# Substitutions in a minibinder against a DUF4287 domain-containing protein

The target was a DUF4287 domain-containing protein from the Terrabacteria group.

Target sequence: MAKSKAGSRSIKEETVKAKTGKGWDEWFSILDQWDVKEQGHTKTAAYLRSQYALSPWWSQAVTARYEWEHGLKQAESD

Starting binder sequence: SKLKKWKALLKRLKKLGKKNEFVKIFATYLEELPEKKQEKLVPFLEKEIEKTKEYLAIIAAAKSKEEAEKEGDKLSDFFEKAMDALLASEEASQ

The predicted pose of the binder on its target:
Amino acid sequence: MAKSKAGSRSIKEETVKAKTGKGWDEWFSILDQWDVKEQGHTKTAAYLRSQYALSPWWSQAVTARYEWEHGLKQAESD
Amino acid sequence: SKLKKWKALLKRLKKLGKKNEFVKIFATYLEELPEKKQEKLVPFLEKEIEKTKEYLAIIAAAKSKEEAEKEGDKLSDFFEKAMDALLASEEASQ
């Protein structure tokens, strides 16, 4: 069960698998090797687009979810 | 003045996004756009906010988790198309 740290509705495992061909665990394993903290959001999204042929939207979604789940970005309230 | 309006609109979108991951992803991307692009996209963001409010109202009124998820999927598709168009336009400018 994915937690809703990013709000009241999370993108489900089944959705990301259907749209991208991989679940969250697989994408996180890939990005763990990429070093998202050092590369930054924009380079990470570009990497997903170029190497894994993700759409611009899913590149952003996978990157953002990774960052939120690994404490690299925080949900904003202010 | 266009940048000031953009920042106000983005703040509204971010408040909407506190309850929805799809909205948060979209708002995060928009916030990272260069200021010159942000200024040009004020009318776009106005339309996106109104559409986002419509989808979120339907989700909030849903009588079941399944109904809410179906409408959330439509919101996801809406953002996917909007972001694909923005990012394609950005790459064409590079």
């Amino acid at each position: 069960m994915a937690k809703s740290k990013a709000g009241s509705r999370s993108i489900k495992e089944e959705t990301v698998k259907a749209k991208t061909g991989k679940g969250w665990d697989e994408w996180f394993s890939i990005l763990d090797q990429w070093d998202v903290k050092e590369q930054g959001h924009t380079k990470t999204a570009a990497y997903l687009r170029s190497q894994y042929a993700l759409s611009p939207w899913w590149s952003q979604a996978v990157t953002a979810r990774y960052e939120w789940e690994h404490g690299l970005k925080q949900a904003e309230s202010d | 003045s266009k940048l000031k309006k953009w920042k106000a609109l983005l703040k509204r979108l971010k408040k909407l996004g506190k309850k929805n991951e799809f909205v948060k992803i979209f708002a995060t991307y928009l916030e990272e756009l260069p200021e010159k692009k942000q200024e040009k996209l004020v009318p776009f963001l106005e339309k996106e906010i109104e559409k986002t409010k419509e989808y979120l109202a339907i989700i909030a009124a849903a009588k079941s988790k399944e109904e809410a998820e179906k409408e959330g999927d439509k919101l996801s598709d809406f953002f996917e198309k909007a972001m694909d168009a923005l990012l394609a336009s950005e790459e064409a400018s590079q």

All structures and binding effects described here were inferred by computation, not observed in experiments.

## 1. Positions 26 and 80

The first variant changed the binder's phenylalanine 26 to valine and glutamate 80 to phenylalanine. Phe26, in helix 2, had grazed the target's Trp57, while Glu80, in helix 4, had rested against it.

With these substitutions in place, the binder was predicted to fall far short of the starting design. No reliable binding geometry emerged. Shrinking Phe26 may have weakened the binder's core, or a ring at position 80 may have fitted poorly.

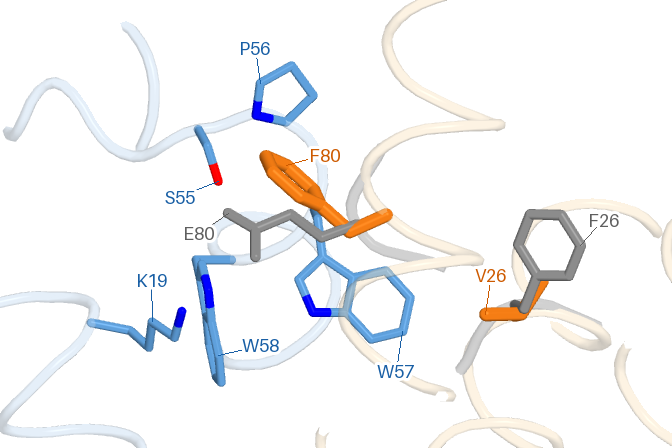
Phenylalanine 26 to valine and glutamate 80 to phenylalanine, overlaid on the earlier pose near target Lys19 and Trp57, with old side chains gray, new ones orange and target residues blue. In every panel, a dashed line is a polar contact in that particular model; the text counts only contacts that most of the models share.

## 2. Positions 28 and 68

Binder threonine 28 was changed to glutamate and alanine 68 to serine. Thr28 had lightly touched the target's Trp68 and Lys73, and Ala68 its Arg9.

Engineered this way, the binder was expected to be a looser partner, and it could not be placed with confidence. A charge may have been unwelcome beside the target's tryptophan, although serine also favors a helix less than alanine does.

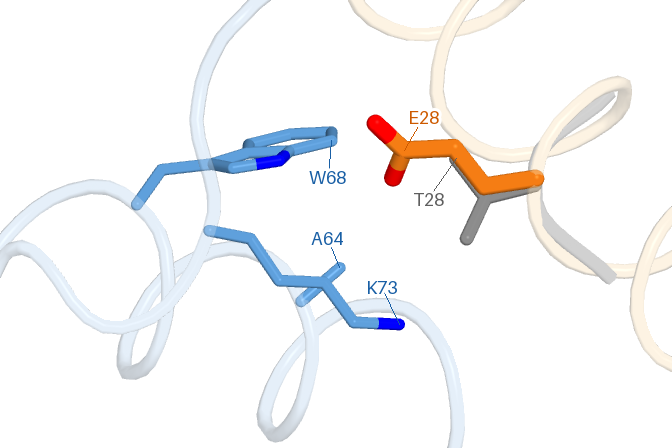
Threonine 28 to glutamate, overlaid on the earlier pose near target Ala64, Trp68 and Lys73.

## 3. Positions 21 and 80

Binder glutamate 21 became aspartate, and glutamate 80, beside the target's Trp57, became methionine. Glu21, in helix 2, had nestled among the target's Ala6, Ser10, Ile11 and Trp68. It had also formed a salt bridge with Arg65 and hydrogen bonds to the backbone of Arg9 and Ile11.

The variant's modelled grip loosened greatly, leaving its position uncertain. Aspartate kept the charge but, being one carbon shorter, may not have reached the same partners. The loss of the acid at position 80 could also have mattered.

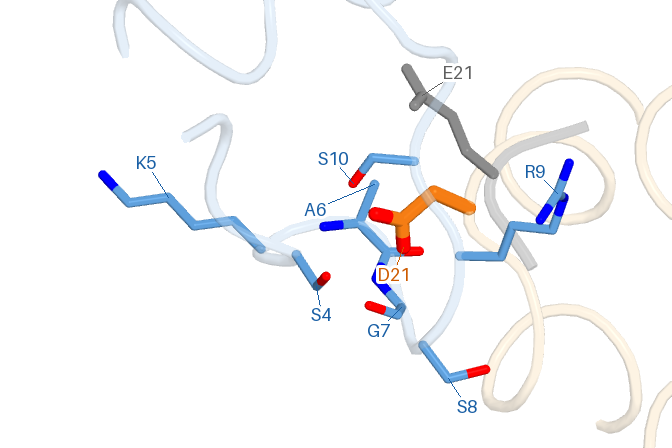
Glutamate 21 to aspartate, overlaid on the earlier pose beside target Ser4 through Ser10.

## 4. Positions 20 and 84

This variant changed binder asparagine 20 to serine and aspartate 84 to arginine. Asn20, in a loop, had skimmed the target's Ala6, Ser8 and Arg9, and Asp84, in helix 4, had lain against its Pro56.

The model suggested that the pair severely hindered recognition, and it offered no dependable complex. Reversing a charge may have been costly opposite a surface rich in lysine and arginine, but the loop could also have been disturbed.

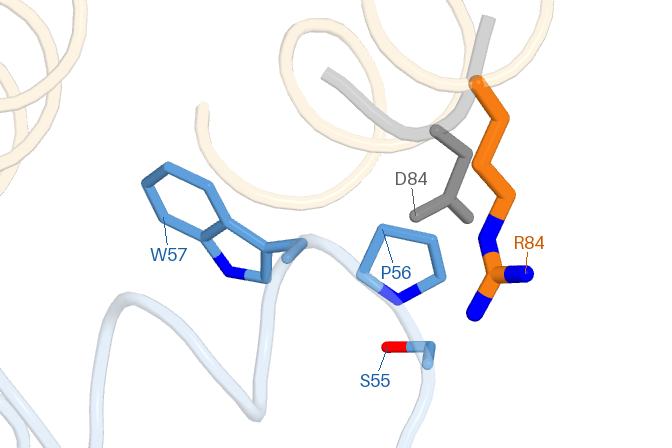
Aspartate 84 to arginine, overlaid on the earlier pose near target Ser55, Pro56 and Trp57.

## 5. Positions 21 and 79

Binder glutamate 21, the partner of the target's Arg65, was changed to glutamine. Phenylalanine 79, which had leaned on the target's Trp57, was changed to arginine.

The substitutions likely made a far looser binder than the best design so far. Its placement was unresolved. Glutamine could not form a salt bridge, and arginine put a charge where aromatic rings had met, so either could have been responsible.

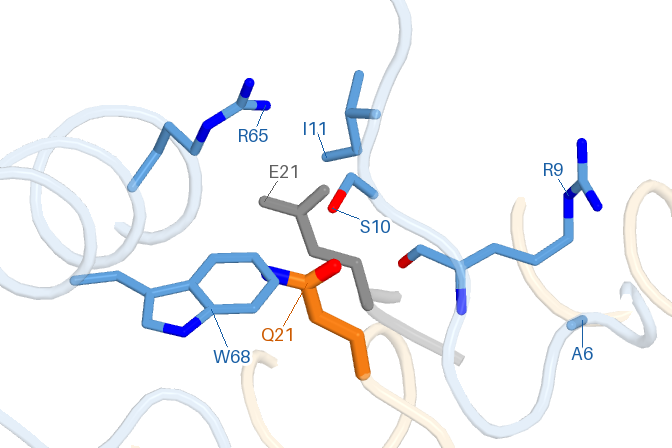
Glutamate 21 to glutamine, with target Arg9, Ile11, Arg65 and Trp68.

## 6. Positions 22 and 24

Binder phenylalanine 22 became threonine and lysine 24 became glutamate. Phe22 had contacted the target's Arg9, Ile11 and Trp57, and Lys24 its Trp68 and Ala75.

In the prediction, this variant roughly matched the best design so far, and it was not kept. Thr22 touched only Trp57, and Glu24 made no lasting contact. Hydrogen bonds shifted elsewhere: the binder lost some to the backbone of target Ser8 and Arg9, but gained others to Ser10 and Thr42. Neither original side chain seemed essential.

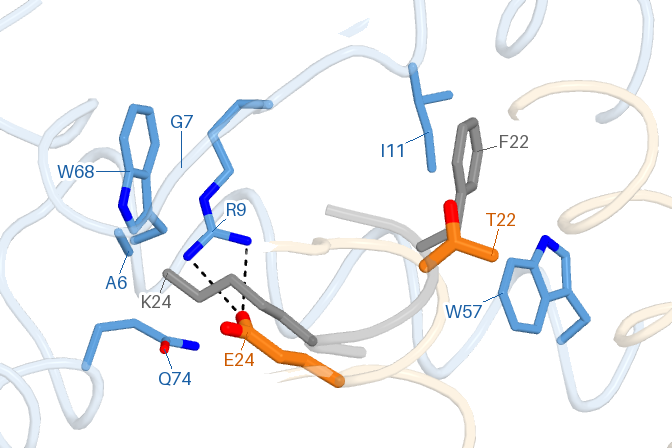
Phenylalanine 22 to threonine and lysine 24 to glutamate, with target Arg9, Ile11, Trp57 and Trp68.

## 7. Positions 21 and 72

Binder glutamate 21 was changed to tyrosine and glycine 72 to aspartate. Glu21 had linked the target's Arg65 and Ile11, whereas Gly72 had only brushed its Arg9.

The target was predicted to find this variant a looser partner, with no trustworthy arrangement between them. A bulky, neutral ring was probably a poor stand-in for the carboxylate, and position 72 may have lacked room for a side chain.

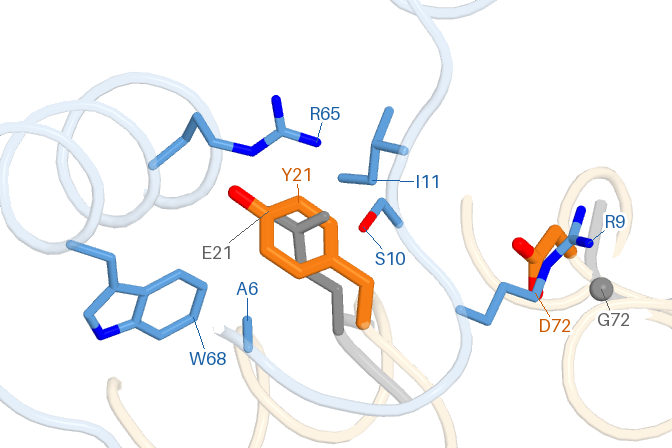
Glutamate 21 to tyrosine and glycine 72 to aspartate, overlaid on the earlier pose near target Arg9, Ile11, Arg65 and Trp68.

## 8. Positions 26 and 80

Binder phenylalanine 26 became methionine and glutamate 80 became valine. Both original residues had bordered the target's Trp57, Phe26 only marginally.

The computed grip slackened sharply, and no convincing complex formed. Phenylalanine, methionine and valine at position 80 had now all accompanied large losses. This suggested that the site preferred an acid despite the neighboring tryptophan, although each variant carried a second substitution.

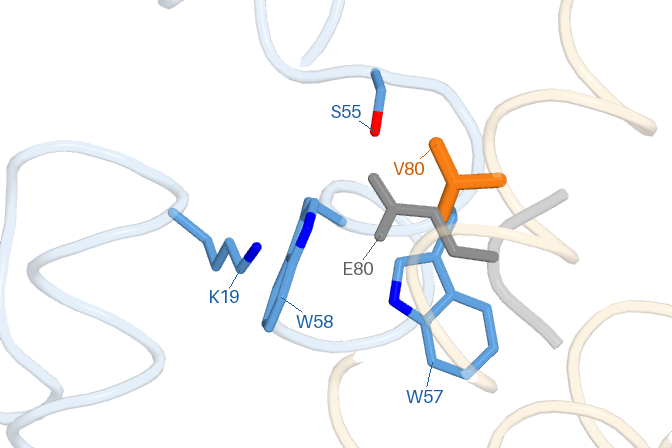
Glutamate 80 to valine, with target Lys19, Ser55, Trp57 and Trp58.

## 9. Positions 17 and 84

Binder glycine 17 was changed to leucine and aspartate 84 to methionine. Gly17, in helix 1, had made no consistent contact with the target, while Asp84 had sat against its Pro56.

The model indicated greatly impaired recognition and gave no firm placement. As in variant 4, losing the acid at position 84 may have hurt. Leucine might instead have strained the binder's own fold.

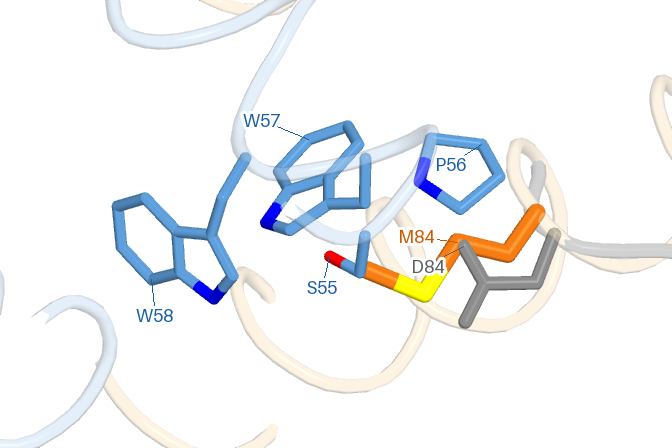
Aspartate 84 to methionine, overlaid on the earlier pose near target Ser55 through Trp58.

## 10. Positions 22 and 69

Binder phenylalanine 22, which had touched the target's Arg9, Ile11 and Trp57, became alanine. Glutamate 69, in helix 4, became aspartate. It had made a backbone hydrogen bond to the target's Arg9 and a salt bridge with Lys12.

Together these likely made a much tighter binder, which became the best design so far. Ala22 touched only Trp57, and Asp69 kept the salt bridge but not the hydrogen bond. The contacts did not explain the gain. Smaller side chains perhaps eased the fit, although threonine at position 22 had brought no net benefit in variant 6.

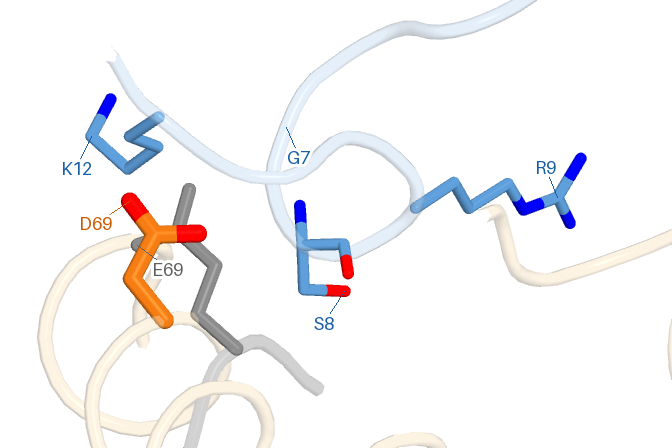
Glutamate 69 to aspartate, with target Gly7, Ser8, Arg9 and Lys12.

## 11. Positions 24 and 69

In the design carrying Ala22 and Asp69, lysine 24 was changed to valine and aspartate 69 to isoleucine. Lys24 had rested on the target's Trp68, and Asp69 had paired with its Lys12.

With both in place, the modelled binder badly underperformed the best design so far and had no well-defined position. Since Lys24 had seemed dispensable earlier, the lost salt bridge was the stronger suspect, though valine could also have destabilized helix 2.

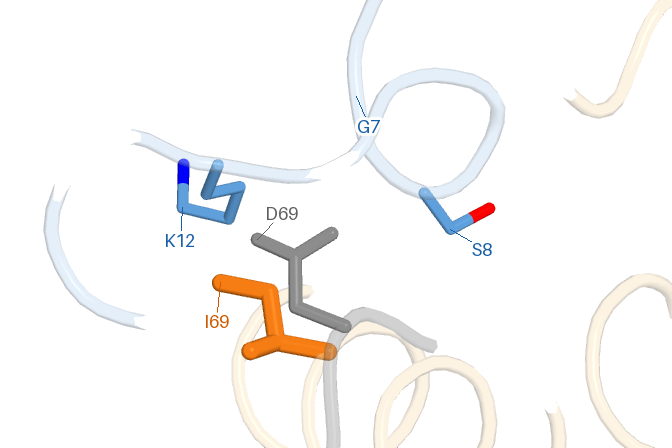
Aspartate 69 to isoleucine, overlaid on the earlier pose near target Gly7, Ser8 and Lys12.

## 12. Positions 21 and 69

Binder glutamate 21 and aspartate 69 were each changed to serine. They had formed salt bridges with the target's Arg65 and Lys12, respectively.

The target was expected to hold this variant far more loosely, and the complex was uncertain. Short, neutral serine could replace neither charge pair. Every replacement of Glu21 had fared poorly, consistent with a need for both its length and its charge, although none was tested alone.

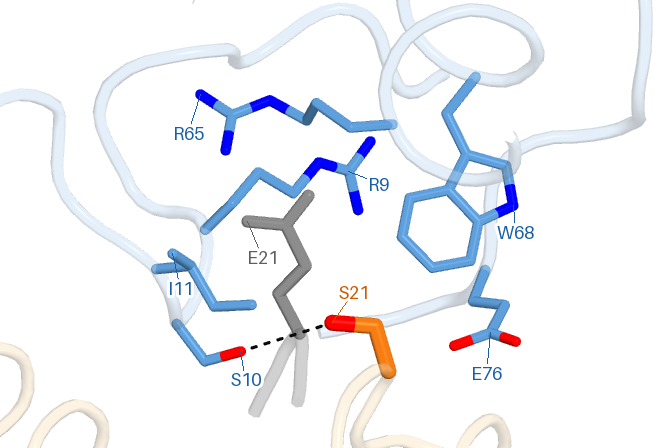
Glutamate 21 to serine, with target Arg9, Ile11, Arg65 and Trp68.

## 13. Positions 22 and 84

Binder alanine 22 became aspartate and aspartate 84 became asparagine. Ala22 had abutted the target's Trp57, while Asp84 by now only skirted its Ser55 and Pro56.

The predicted grip weakened greatly, with no credible binding geometry. Position 22 had accepted phenylalanine, threonine and alanine, so burying a charge there was a plausible cause. Neutralizing Asp84 may have added to the cost.

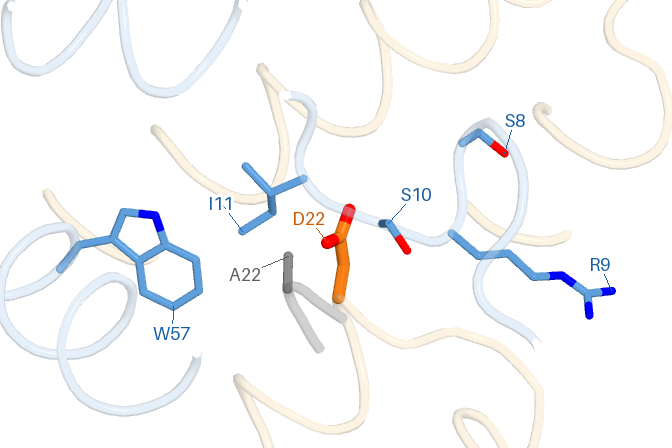
Alanine 22 to aspartate, overlaid on the earlier pose near target Arg9, Ile11 and Trp57.

## 14. Positions 76 and 87

Two residues in binder helix 4 changed: serine 76 to glutamate and leucine 87 to threonine. Ser76 had scarcely reached the target's Ile11 and Trp57, and Leu87 had lain against its Pro56.

The model suggested enhanced recognition, and both substitutions were carried forward. Glu76 formed a salt bridge with the target's Arg9 and pressed against Ile11, while Thr87 stayed on Pro56. Binder Asp73 also regained a salt bridge with Arg9. Surrounding this arginine with acids was a likely source of the gain, though the substitutions were not separated.

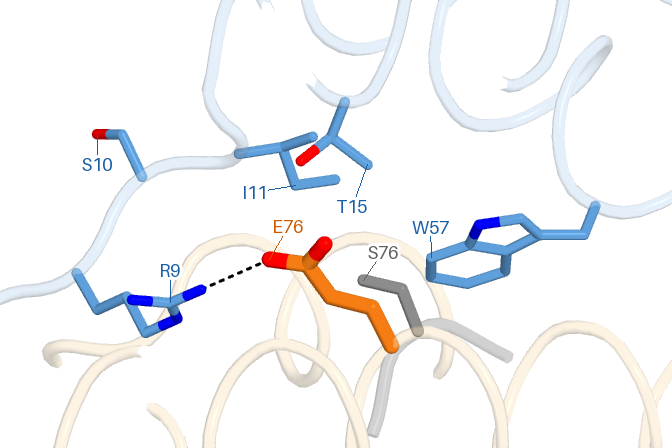
Serine 76 to glutamate, with target Arg9, Ile11, Thr15 and Trp57.

## 15. Positions 80 and 83

Binder glutamate 80 and methionine 83 were each changed to arginine. Glu80 had touched the target's Trp57 and, in this design, paired with its Lys19. Met83 had covered the target's Pro56, Trp57 and Gln60.

The pair likely made a far looser binder than the best design so far, and its position could not be established. Arg80 may have repelled the target's lysine, while Arg83 brought a charge to a largely nonpolar patch.

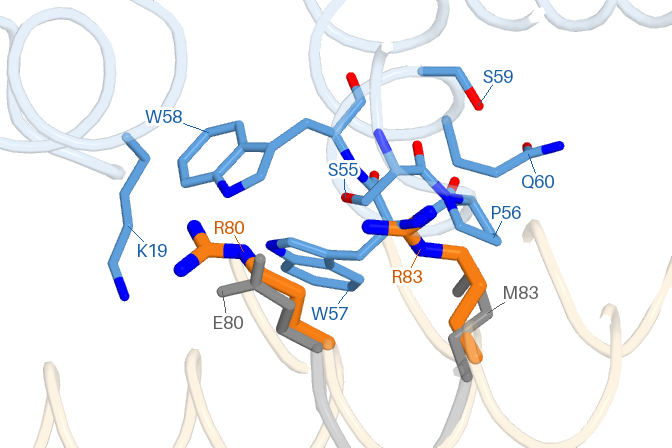
Glutamate 80 to arginine and methionine 83 to arginine, overlaid on the earlier pose near target Lys19, Pro56, Trp57 and Gln60.

## 16. Positions 19 and 28

The binder's own lysine 19 became histidine, and threonine 28 became isoleucine. This loop lysine had touched the target's Gly7 and shared a backbone hydrogen bond with Arg9. Thr28 had been in faint contact with the target's His41 and Trp68.

With these in place, the binder was predicted to outbind the best design so far, which it replaced. The backbone of His19 bonded to both Ser8 and Arg9, and Ile28 settled against His41 and Trp68. Binder Glu32 lost its salt bridge with target Lys73. A larger nonpolar side chain plausibly suited the two rings, in keeping with the poorer result for Glu28, but His19 may have shared the credit.

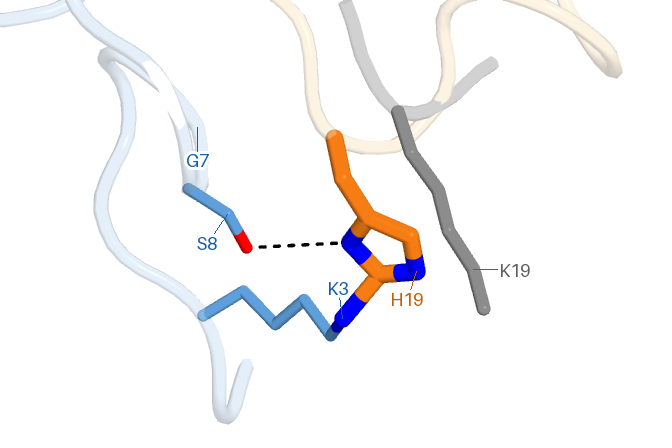
Lysine 19 to histidine, with target Lys3, Gly7 and Ser8.

## 17. Positions 25 and 68

Binder isoleucine 25 was changed to threonine and alanine 68 to glycine. Ile25 had fitted among the target's Trp57, Gln60, Ala61 and Trp68, while Ala68 had just grazed its Arg9.

This variant was expected to be a much looser partner, and no reliable complex was found. Smaller, more polar threonine probably filled the hydrophobic site poorly, and glycine may have weakened helix 4.

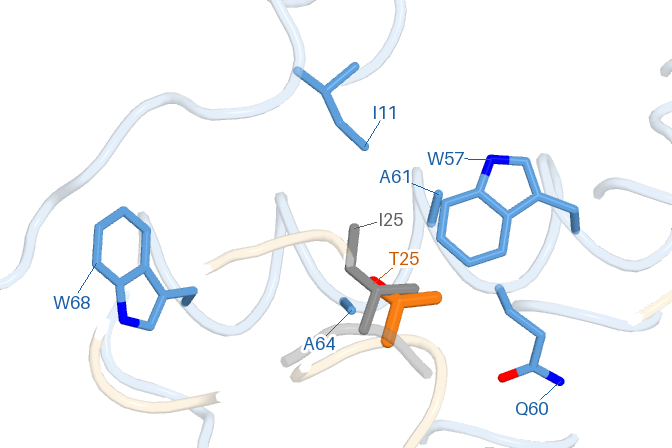
Isoleucine 25 to threonine, with target Trp57, Gln60, Ala61 and Trp68.

## The final design and what the predictions favored

Variant 16 was the best overall, carrying His19, Ala22, Ile28, Asp69, Glu76 and Thr87. It was predicted to bind far better than the starting design, through a confidently modelled interface.

Final binder sequence: SKLKKWKALLKRLKKLGKHNEAVKIFAIYLEELPEKKQEKLVPFLEKEIEKTKEYLAIIAAAKSKEEADKEGDKLEDFFEKAMDALTASEEASQ

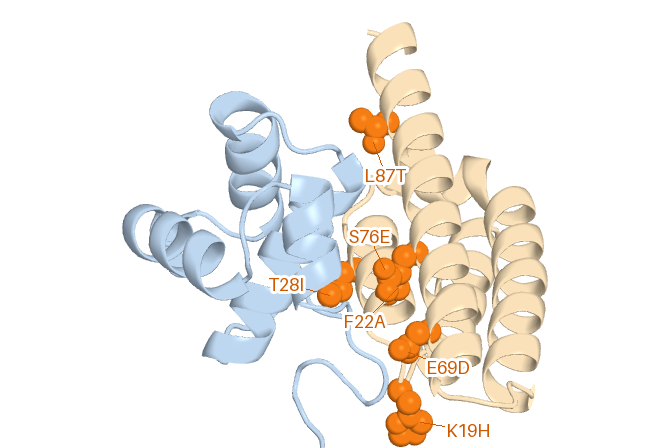
The final complex, with the target pale blue, the binder pale orange and side chains that differ from the start shown as orange spheres.

The predictions favored a nonpolar center on binder helices 2 and 4. Ile25 lay between the target's Trp57 and Trp68, Ile28 met His41 and Trp68, and Phe79 and Met83 covered Trp57. A small, uncharged residue sufficed at position 22, and threonine sufficed at position 87.

Around this center they favored acids facing the target's basic residues. Binder Glu21 paired with Arg65, and Asp69 with Lys12. Asp69, Asp73 and Glu76 gathered around Arg9, while Asp77 met Lys19 and Glu91 met Arg49. The backbone of binder residues 19 and 21 held the target's loop at Ser8 and Arg9.

Because substitutions always came in pairs, the preferences at single positions remained inferences. With that caution, the predictions argued against replacing Glu21, removing the acids at positions 69, 80 and 84, making position 25 smaller and more polar, or placing a charge at positions 22, 28, 79 or 83.